# Substitutions in a minibinder against a cytochrome b5 heme-binding domain protein

The starting design is an 87-residue helical minibinder that sits against a cytochrome b5 heme-binding domain-containing protein from the CS clade. All structures and binding effects described here are computed estimates, and confirming them would take experiments.

Target sequence: MRDFTAGELARHDGSDKSLPLYLSIKGVVYDITKGKDYYGPDGVYPFAGKEVARAFALFSTEETDCNDNLEGLSYTELENLRDWTARFNSKYPIIGRLVATKQS

Starting design: MTMKEKLEEFKRALKEGDIEKMREILEGMDFEGAFALFVAVYAYLEENPELREEMLKRLRKMVKSLPPEKSEEIGEHLNNVEYKLSQ

Co-folded model of the target and the binder:
């Protein structure tokens, strides 16, 4: 279990092929390398290296929706996020969480 | 077959009303693939409002033809498409 800043998470977006793929859902960081066919450089999702809770809720693959703002979302949208989170919890290892800053 | 190729085949089957082909494509997908496909379906119908009524009818007919567990999953994706189009 490790703390990640947004900048550290962003390095795991598939641009450096020597690094595993990560993403965050509401600050929980998953190793999504097994999903490289979806999240890798040739995949269909822009999600690697990003916080994706809002995008999952909104049924969206827009990069501008990759953040954790859930304000004003409907029951249906929040249910989408719950479904994605449950599926991620069953498929991908949790490896840490996002933090605003690291204390050393 | 790439996800992009599957999307193009699915859109073709949707336009042709080929329910069996749509079902075959979806039965071979996991959750992440089906989600991406339906986000793309939303984008297609959002850009083509004249097609929405007929294409949504065909999609709902296809969903009802799926095995129950898959029908529930895919039905929720179609509900999301309908919800977003109503915004």
């Amino acid at each position: 279990m490790r703390d990640f800043t947004a900048g550290e998470l962003a390095r795991h977006d598939g641009s450096d092929k020597s690094l595993p793929l990560y993403l965050s859902i509401k600050g929980v960081v998953y190793d999504i390398t097994k999903g490289k066919d979806y999240y890798g450089p040739d995949g269909v999702y822009p999600f690697a290296g990003k916080e994706v809770a809002r995008a999952f809720a909104l049924f969206s693959t827009e990069e501008t929706d990759c953040n954790d703002n859930l304000e004003g979302l409907s029951y249906t949208e929040l249910e989408n996020l719950r479904d994605w989170t449950a599926r991620f919890n069953s498929k991908y290892p949790i490896i840490g969480r996002l933090v605003a800053t690291k204390q050393s | 077959m790439t996800m992009k190729e599957k999307l193009e085949e699915f859109k073709r089957a949707l336009k042709e009303g080929d329910i069996e082909k749509m079902r075959e494509i979806l039965e071979g997908m996991d959750f992440e693939g089906a989600f991406a496909l339906f986000v793309a379906v939303y984008a297609y119908l959002e850009e083509n409002p004249e097609l929405r009524e007929e294409m949504l009818k065909r999609l709902r007919k296809m969903v009802k033809s799926l095995p129950p567990e898959k029908s529930e999953e895919i039905g929720e994706h179609l509900n999301n498409v309908e919800y977003k189009l109503s915004q």

The binder meets the target mainly through its third and fifth helices. On helix 3, Phe31 lies against target Trp84 and Arg87, while Glu32 reaches among target Tyr38, Tyr39, Trp84, Lys91 and Tyr92. Binder Gly33 and Ala36 make backbone hydrogen bonds with target Tyr38 and Tyr45, respectively. Phe59, in a target loop, is surrounded by binder Phe35, Phe38 and Val39 from helix 3 and His77, Asn80, Val81 and Lys84 from helix 5. Every substitution below is in the binder, and each variant is made from and compared with the running best, initially the starting design.

Variant 1. According to the structural model, Glu32Arg greatly decreases binding to the target. The original glutamate hydrogen-bonds to target Tyr39 and Tyr92 and forms a salt bridge with Lys91. Arginine is longer, reverses the charge and cannot accept those hydrogen bonds, so it is probably a poor match for the site. The variant has no reliable modelled placement, which leaves its contacts unknown.

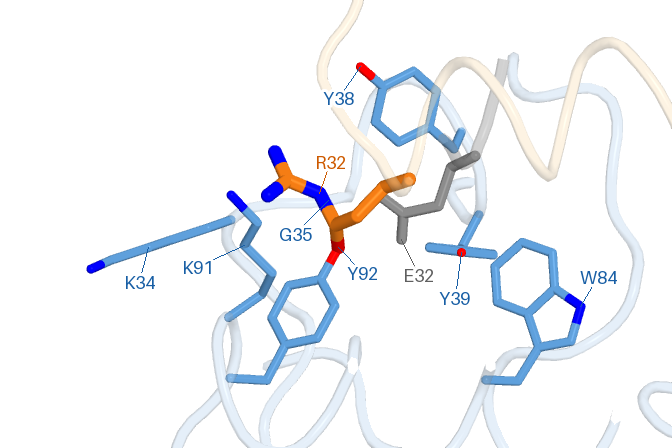
Glu32Arg near target Tyr38, Tyr39, Trp84, Lys91 and Tyr92, with the old side chain in gray, the new one in orange and target residues in blue. Each close-up shows one of several predicted models, with close polar atoms joined by dashes; the description keeps to bonds found in a majority of the models.

Variant 2. As a variant of the running best, Glu76Lys is predicted to be a stronger binder of the target. On helix 5, the glutamate sits close to target Asp83, a like charge. Lysine instead forms salt bridges with both Asp83 and Glu79 of the target, and the gain most likely comes from turning repulsion into attraction. This variant becomes the running best.

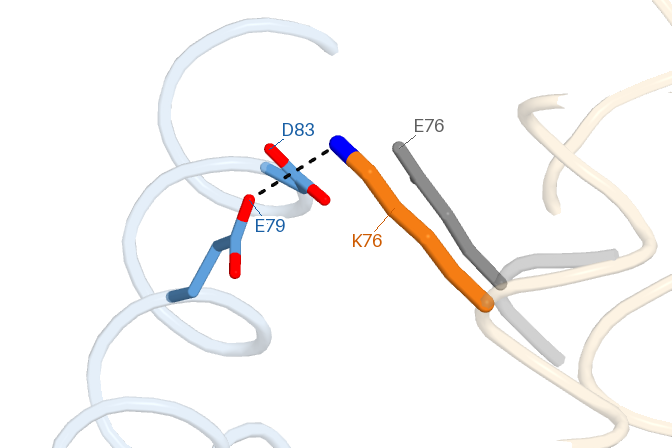
Glu76Lys beside target Glu79 and Asp83.

Variant 3. The predicted affinity of the variant with Phe31Glu and Val81Met sinks far below the running best. Glu31 forms a salt bridge with target Arg87 but gives up the phenylalanine's contact with Trp84. Met81 touches target Phe59 as valine does. Elsewhere, binder Leu7 reaches target Val44, and binder Lys84 loses its hydrogen bond to the Phe59 backbone. The missing aromatic contact is a plausible cause, although the two substitutions cannot be separated here.

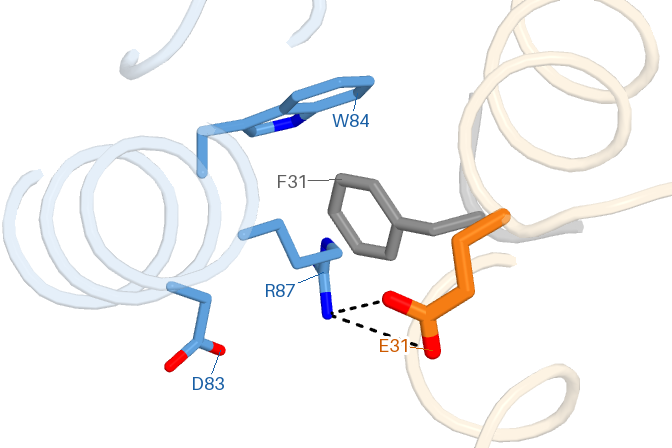
Phe31Glu with target Asp83, Trp84 and Arg87.

Variant 4. In the structural model, Glu32Arg, now in the design carrying Lys76, sharply decreases binding to the target. Again no dependable arrangement of the complex emerges. The salt bridges on helix 5 apparently cannot make up for losing the glutamate's bonds to target Tyr39, Tyr92 and Lys91.

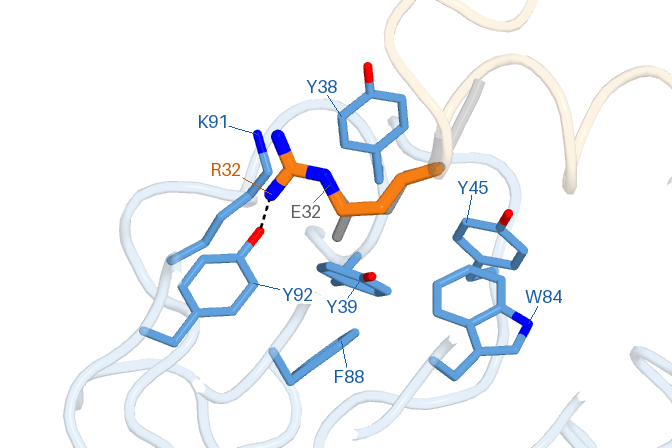
Glu32Arg among target Tyr38, Tyr39, Tyr45, Trp84, Lys91 and Tyr92.

Variant 5. With Glu32Lys and Phe38Met, the design is expected to be a much weaker binder of the target. Lysine puts a positive charge where glutamate pairs with target Lys91, and methionine replaces one of the rings lying against target Phe59. The model cannot place this variant with confidence. The charge reversal is the likelier cause, given the arginine results, but Met38 may contribute.

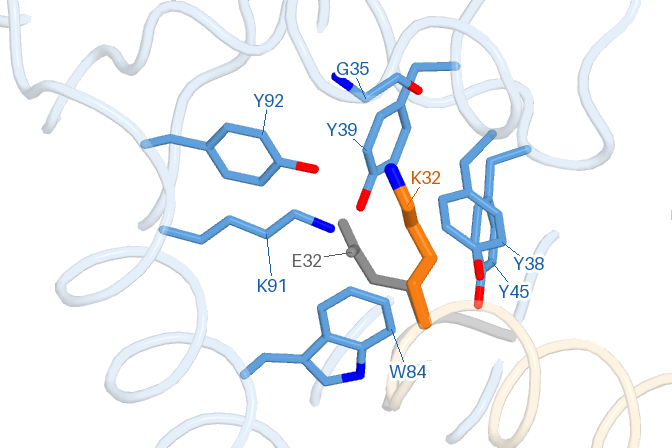
Glu32Lys, with the variant laid onto the earlier design's pose, near target Tyr38, Tyr39, Trp84, Lys91 and Tyr92.

Variant 6. The Ala36Gln variant's affinity probably falls below the running best. Alanine, on helix 3, rests against target Tyr45 and bonds to it through the backbone. Glutamine keeps both interactions and also reaches target Val44, while binder Phe31 picks up target Phe88 and Lys91. These added contacts do not explain the decline. One possibility is that a longer, polar side chain is awkward where the helix approaches the target loop so closely.

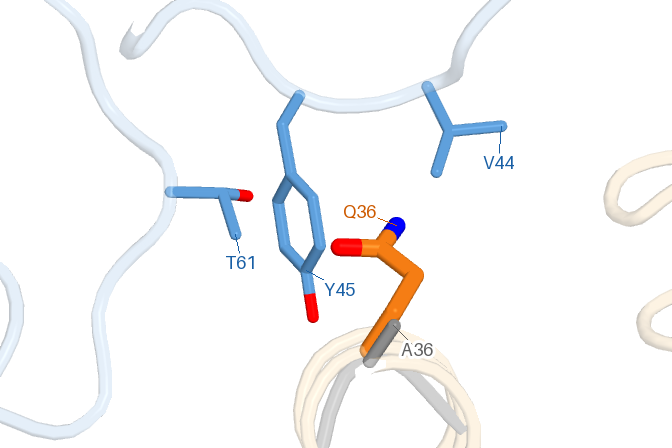
Ala36Gln beside target Val44, Tyr45 and Thr61.

Variant 7. According to the structural model, Phe31Leu together with Glu32Ser greatly decreases binding to the target. Leucine offers no ring to target Trp84 and Arg87. Serine is uncharged and probably too short to reach the glutamate's partners. No trustworthy pose is obtained, and the loss cannot be divided between the two positions.

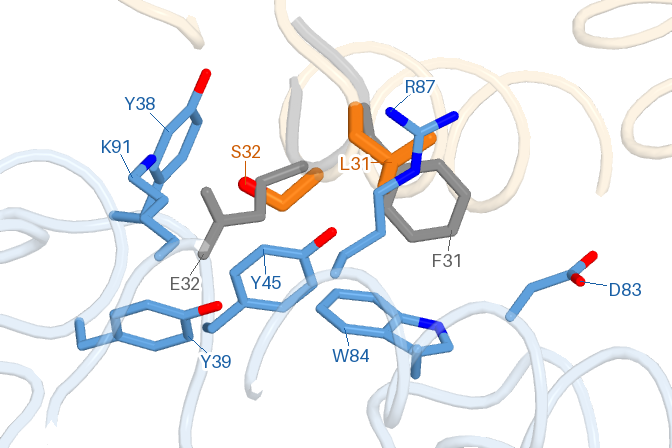
Phe31Leu and Glu32Ser, with the variant laid onto the earlier design's pose, near target Tyr39, Trp84, Arg87 and Lys91.

Variant 8. As a variant of the running best, Phe31Asp is predicted to be a far weaker binder of the target. Like glutamate at this position, aspartate pairs with target Arg87 and loses contact with Trp84. The salt bridge from binder Lys76 to target Asp83 also disappears. Because this substitution is made alone, it is firmer evidence that an ion pair with Arg87 does not replace a ring lying across both the arginine and the tryptophan.

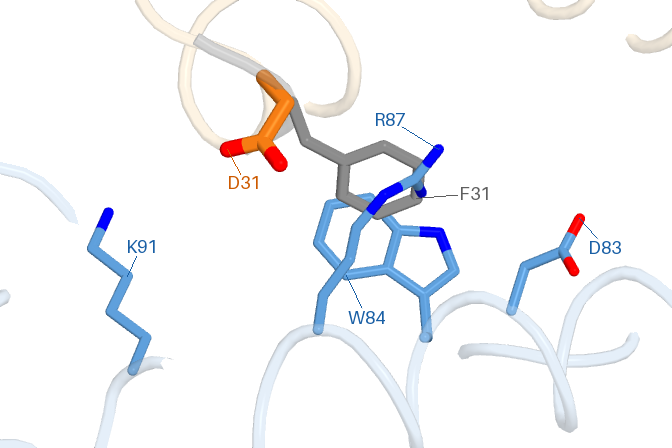
Phe31Asp with target Asp83, Trp84, Arg87 and Lys91.

Variant 9. The computed affinity of the variant with Glu32Leu and Lys84His drops well below the running best, by a large margin. The binder shifts on the target, and Leu32 settles against the hydrophobic target residues Leu23, Phe47, Phe56 and Phe88 in place of the glutamate's polar partners. His84 still touches target Phe59 but lacks the lysine's hydrogen bonds to the Leu58 and Phe59 backbone. Binder Asp30 and Gly33 lose their bonds to target Tyr38, although Gly33 finds Tyr39. The new hydrophobic contacts seem not to repay the polar ones lost at both substituted positions.

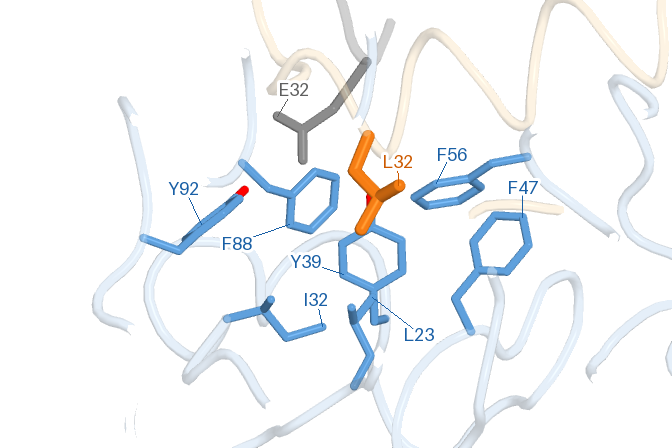
Glu32Leu among target Leu23, Phe47, Phe56 and Phe88.

Variant 10. The structural model indicates that Ala36Thr decreases binding to the target. Threonine retains the interactions with target Tyr45 and adds Val44, and binder Phe35 gains contact with target Phe47. Again, no lost contact accounts for the result. Glutamine and threonine differ in shape, but both are larger and more polar than alanine, which suggests that the site tolerates added bulk or polarity poorly.

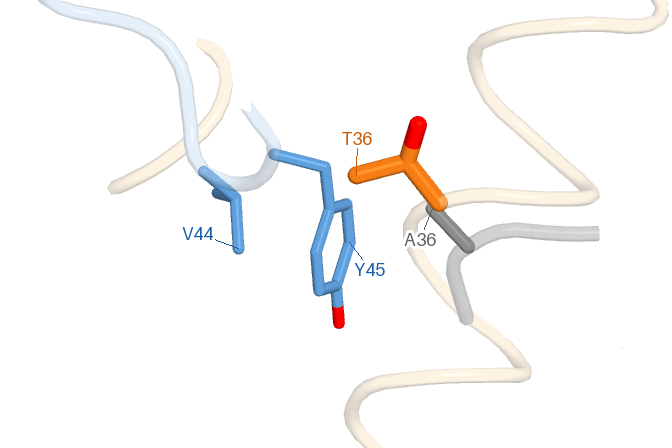
Ala36Thr beside target Val44 and Tyr45.

Variant 11. With Phe31Tyr and Asn80Leu, the design is predicted to be a weaker binder of the target. Tyr31 keeps the ring against target Trp84 and Arg87. Leu80 stays on target Phe59 but cannot make the hydrogen bond that links binder Asn80 to the target's own Asn80. Binder His77 also leaves Phe59, and binder Lys84 loses its bond to that residue's backbone, while binder Tyr83 gains contact with target Thr76. The lost interactions all lie on helix 5, which points toward Leu80 without isolating it.

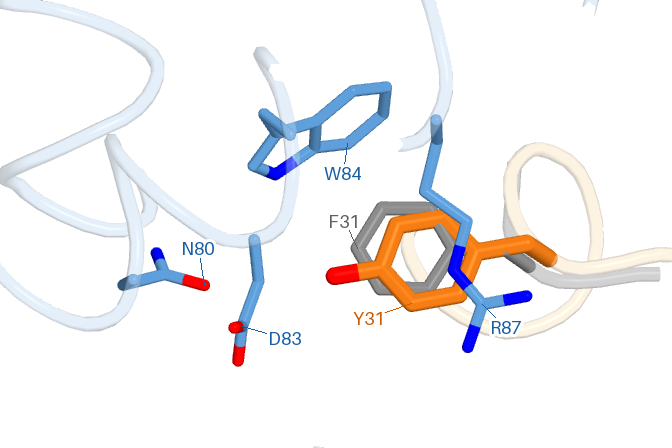
Phe31Tyr with target Asn80, Asp83, Trp84 and Arg87.

Variant 12. The predicted affinity of the variant with Met3Tyr and Glu32Arg lies far below the running best. Tyr3, on helix 1, touches target Val44 as methionine does. This time the arginine can be placed. It retains a hydrogen bond to target Tyr92, but loses the one to Tyr39 and sits close to the like-charged Lys91. Binder Lys76 also comes near target Arg87. The geometry supports charge repulsion as one reason that arginine suits position 32 poorly.

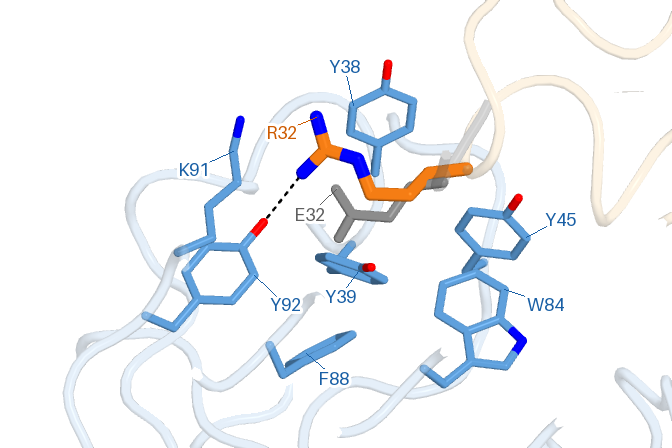
Glu32Arg near target Tyr38, Tyr39, Trp84, Lys91 and Tyr92.

Variant 13. According to the structural model, Val81Ile leaves binding to the target essentially unaffected. Isoleucine lies against target Phe59 just as valine does, while binder Phe38 loses contact with that ring. The position appears to accept either branched hydrophobic residue, and the running best retains valine.

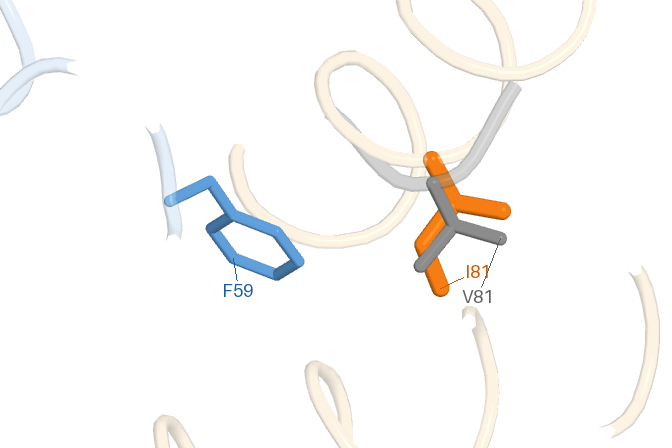
Val81Ile beside target Phe59.

Variant 14. As a variant of the running best, the pairing of Asp30Arg and Gly33Leu is expected to be a much weaker binder of the target. In the loop before helix 3, Arg30 preserves the hydrogen bond to target Tyr38 but replaces a salt bridge to Lys91 with a like-charge approach. Leu33 leans on Tyr38 and loses the glycine's backbone bond to it. Binder Glu32, between them, loses its hydrogen bond to target Tyr39 and its packing against Tyr92. Repulsion, crowding or both may be responsible.

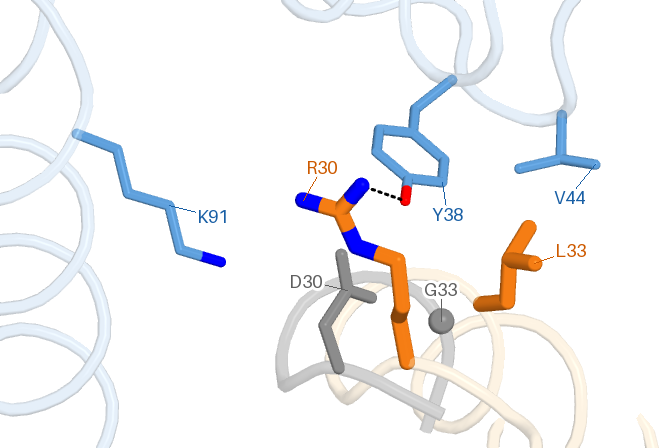
Asp30Arg and Gly33Leu with target Tyr38, Val44 and Lys91.

Variant 15. The computed affinity of the variant with Glu32Lys and Phe35Tyr sinks far below the running best. Lys32 lies among the same aromatic residues as glutamate, but without the hydrogen bonds to target Tyr39 and Tyr92 or the salt bridge to Lys91. Tyr35 keeps its contacts with target Tyr45, Phe59 and Trp84 and adds hydrogen bonds to the Ala55 and Ser60 backbone. Filling the space at position 32 appears insufficient without the carboxylate, and the separate effect of Tyr35 remains unknown.

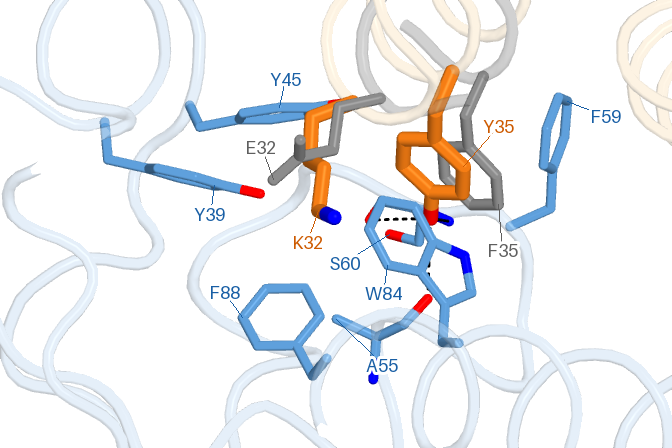
Glu32Lys and Phe35Tyr with target Tyr39, Tyr45, Ala55, Phe59, Ser60 and Trp84.

Variant 16. In the structural model, Phe31Tyr together with Ala36Gly greatly increases binding to the target. Tyr31 stays against target Trp84 and Arg87 and now hydrogen-bonds to Asp83, a bond absent in variant 11. Gly36 gives up the alanine's packing on target Tyr45 but keeps the backbone bond. Binder Gly33 switches its backbone bond from target Tyr38 to Tyr45, and binder Phe35 gains target Phe47 and Thr61. Binder Phe38 leaves target Phe59, and binder Lys84 loses its bond to the Phe59 backbone. Removing the methyl group may let helix 3 seat more closely, consistent with the results for larger residues at position 36, but neither substitution can be credited alone. Both are carried forward in the new running best.

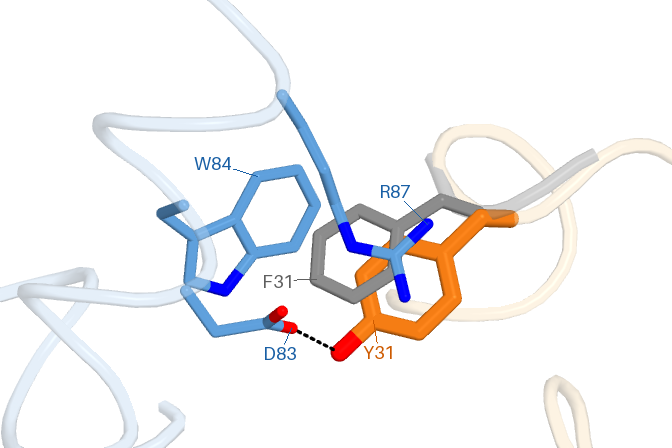
Phe31Tyr with target Asp83, Trp84 and Arg87.

Variant 17. With Gly33Phe and Tyr83Gln, the design is predicted to be a far weaker binder of the target. Phe33 rests on target Tyr38 and loses the backbone bond to Tyr45. In the running best, binder Tyr83 on helix 5 hydrogen-bonds to target Ser74 and lies against Thr76 and Glu77, whereas glutamine makes no persistent contact. The bond from binder Tyr31 to target Asp83 is also lost. Bulk at position 33 may displace helix 3, although the missing ring at position 83 could matter as much.

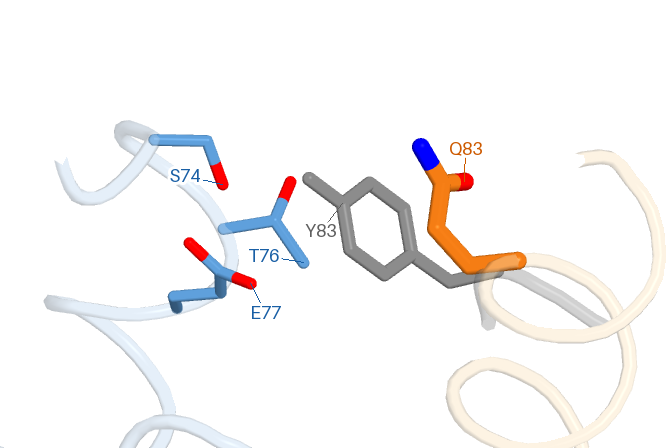
Tyr83Gln near target Ser74, Thr76 and Glu77.

The best design overall is variant 16, which carries Phe31Tyr, Ala36Gly and Glu76Lys. Its interface is modelled with confidence, and its predicted binding is far stronger than that of the starting design.

Final design: MTMKEKLEEFKRALKEGDIEKMREILEGMDYEGAFGLFVAVYAYLEENPELREEMLKRLRKMVKSLPPEKSEEIGKHLNNVEYKLSQ

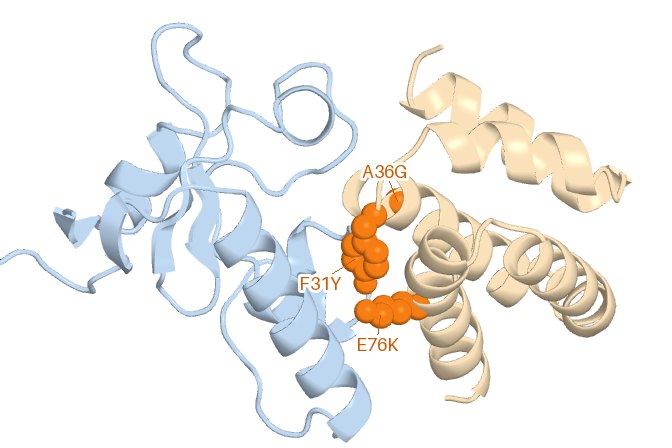
The whole final complex, with the target in pale blue, the binder in pale orange and the side chains that differ from the start as orange spheres.

Against this target, the predictions most consistently favor glutamate at binder position 32, where it links target Tyr39, Tyr92 and Lys91. Every variant with arginine, lysine, leucine or serine there fares much worse. Position 31 calls for an aromatic ring against target Trp84 and Arg87 rather than an acidic side chain, and tyrosine can add a bond to Asp83. Positions 33 and 36 appear to need very small residues, with glycine at both in the best design, so that the binder backbone can bond to target Tyr45.

The predictions also favor matching the local charge, with lysine at binder position 76 facing target Asp83 and, less directly tested, aspartate at position 30 facing Lys91. Binder Phe35, Val39, His77 and valine or isoleucine at position 81 cover target Phe59. Binder Asn80, Tyr83 and Lys84 supply hydrogen bonds from helix 5 that seem worth keeping, although each is changed only alongside another substitution. The features to avoid are positive charge near target Lys91, added bulk facing target Tyr38 and Tyr45, and extra contacts gained at the expense of the polar network around binder Glu32.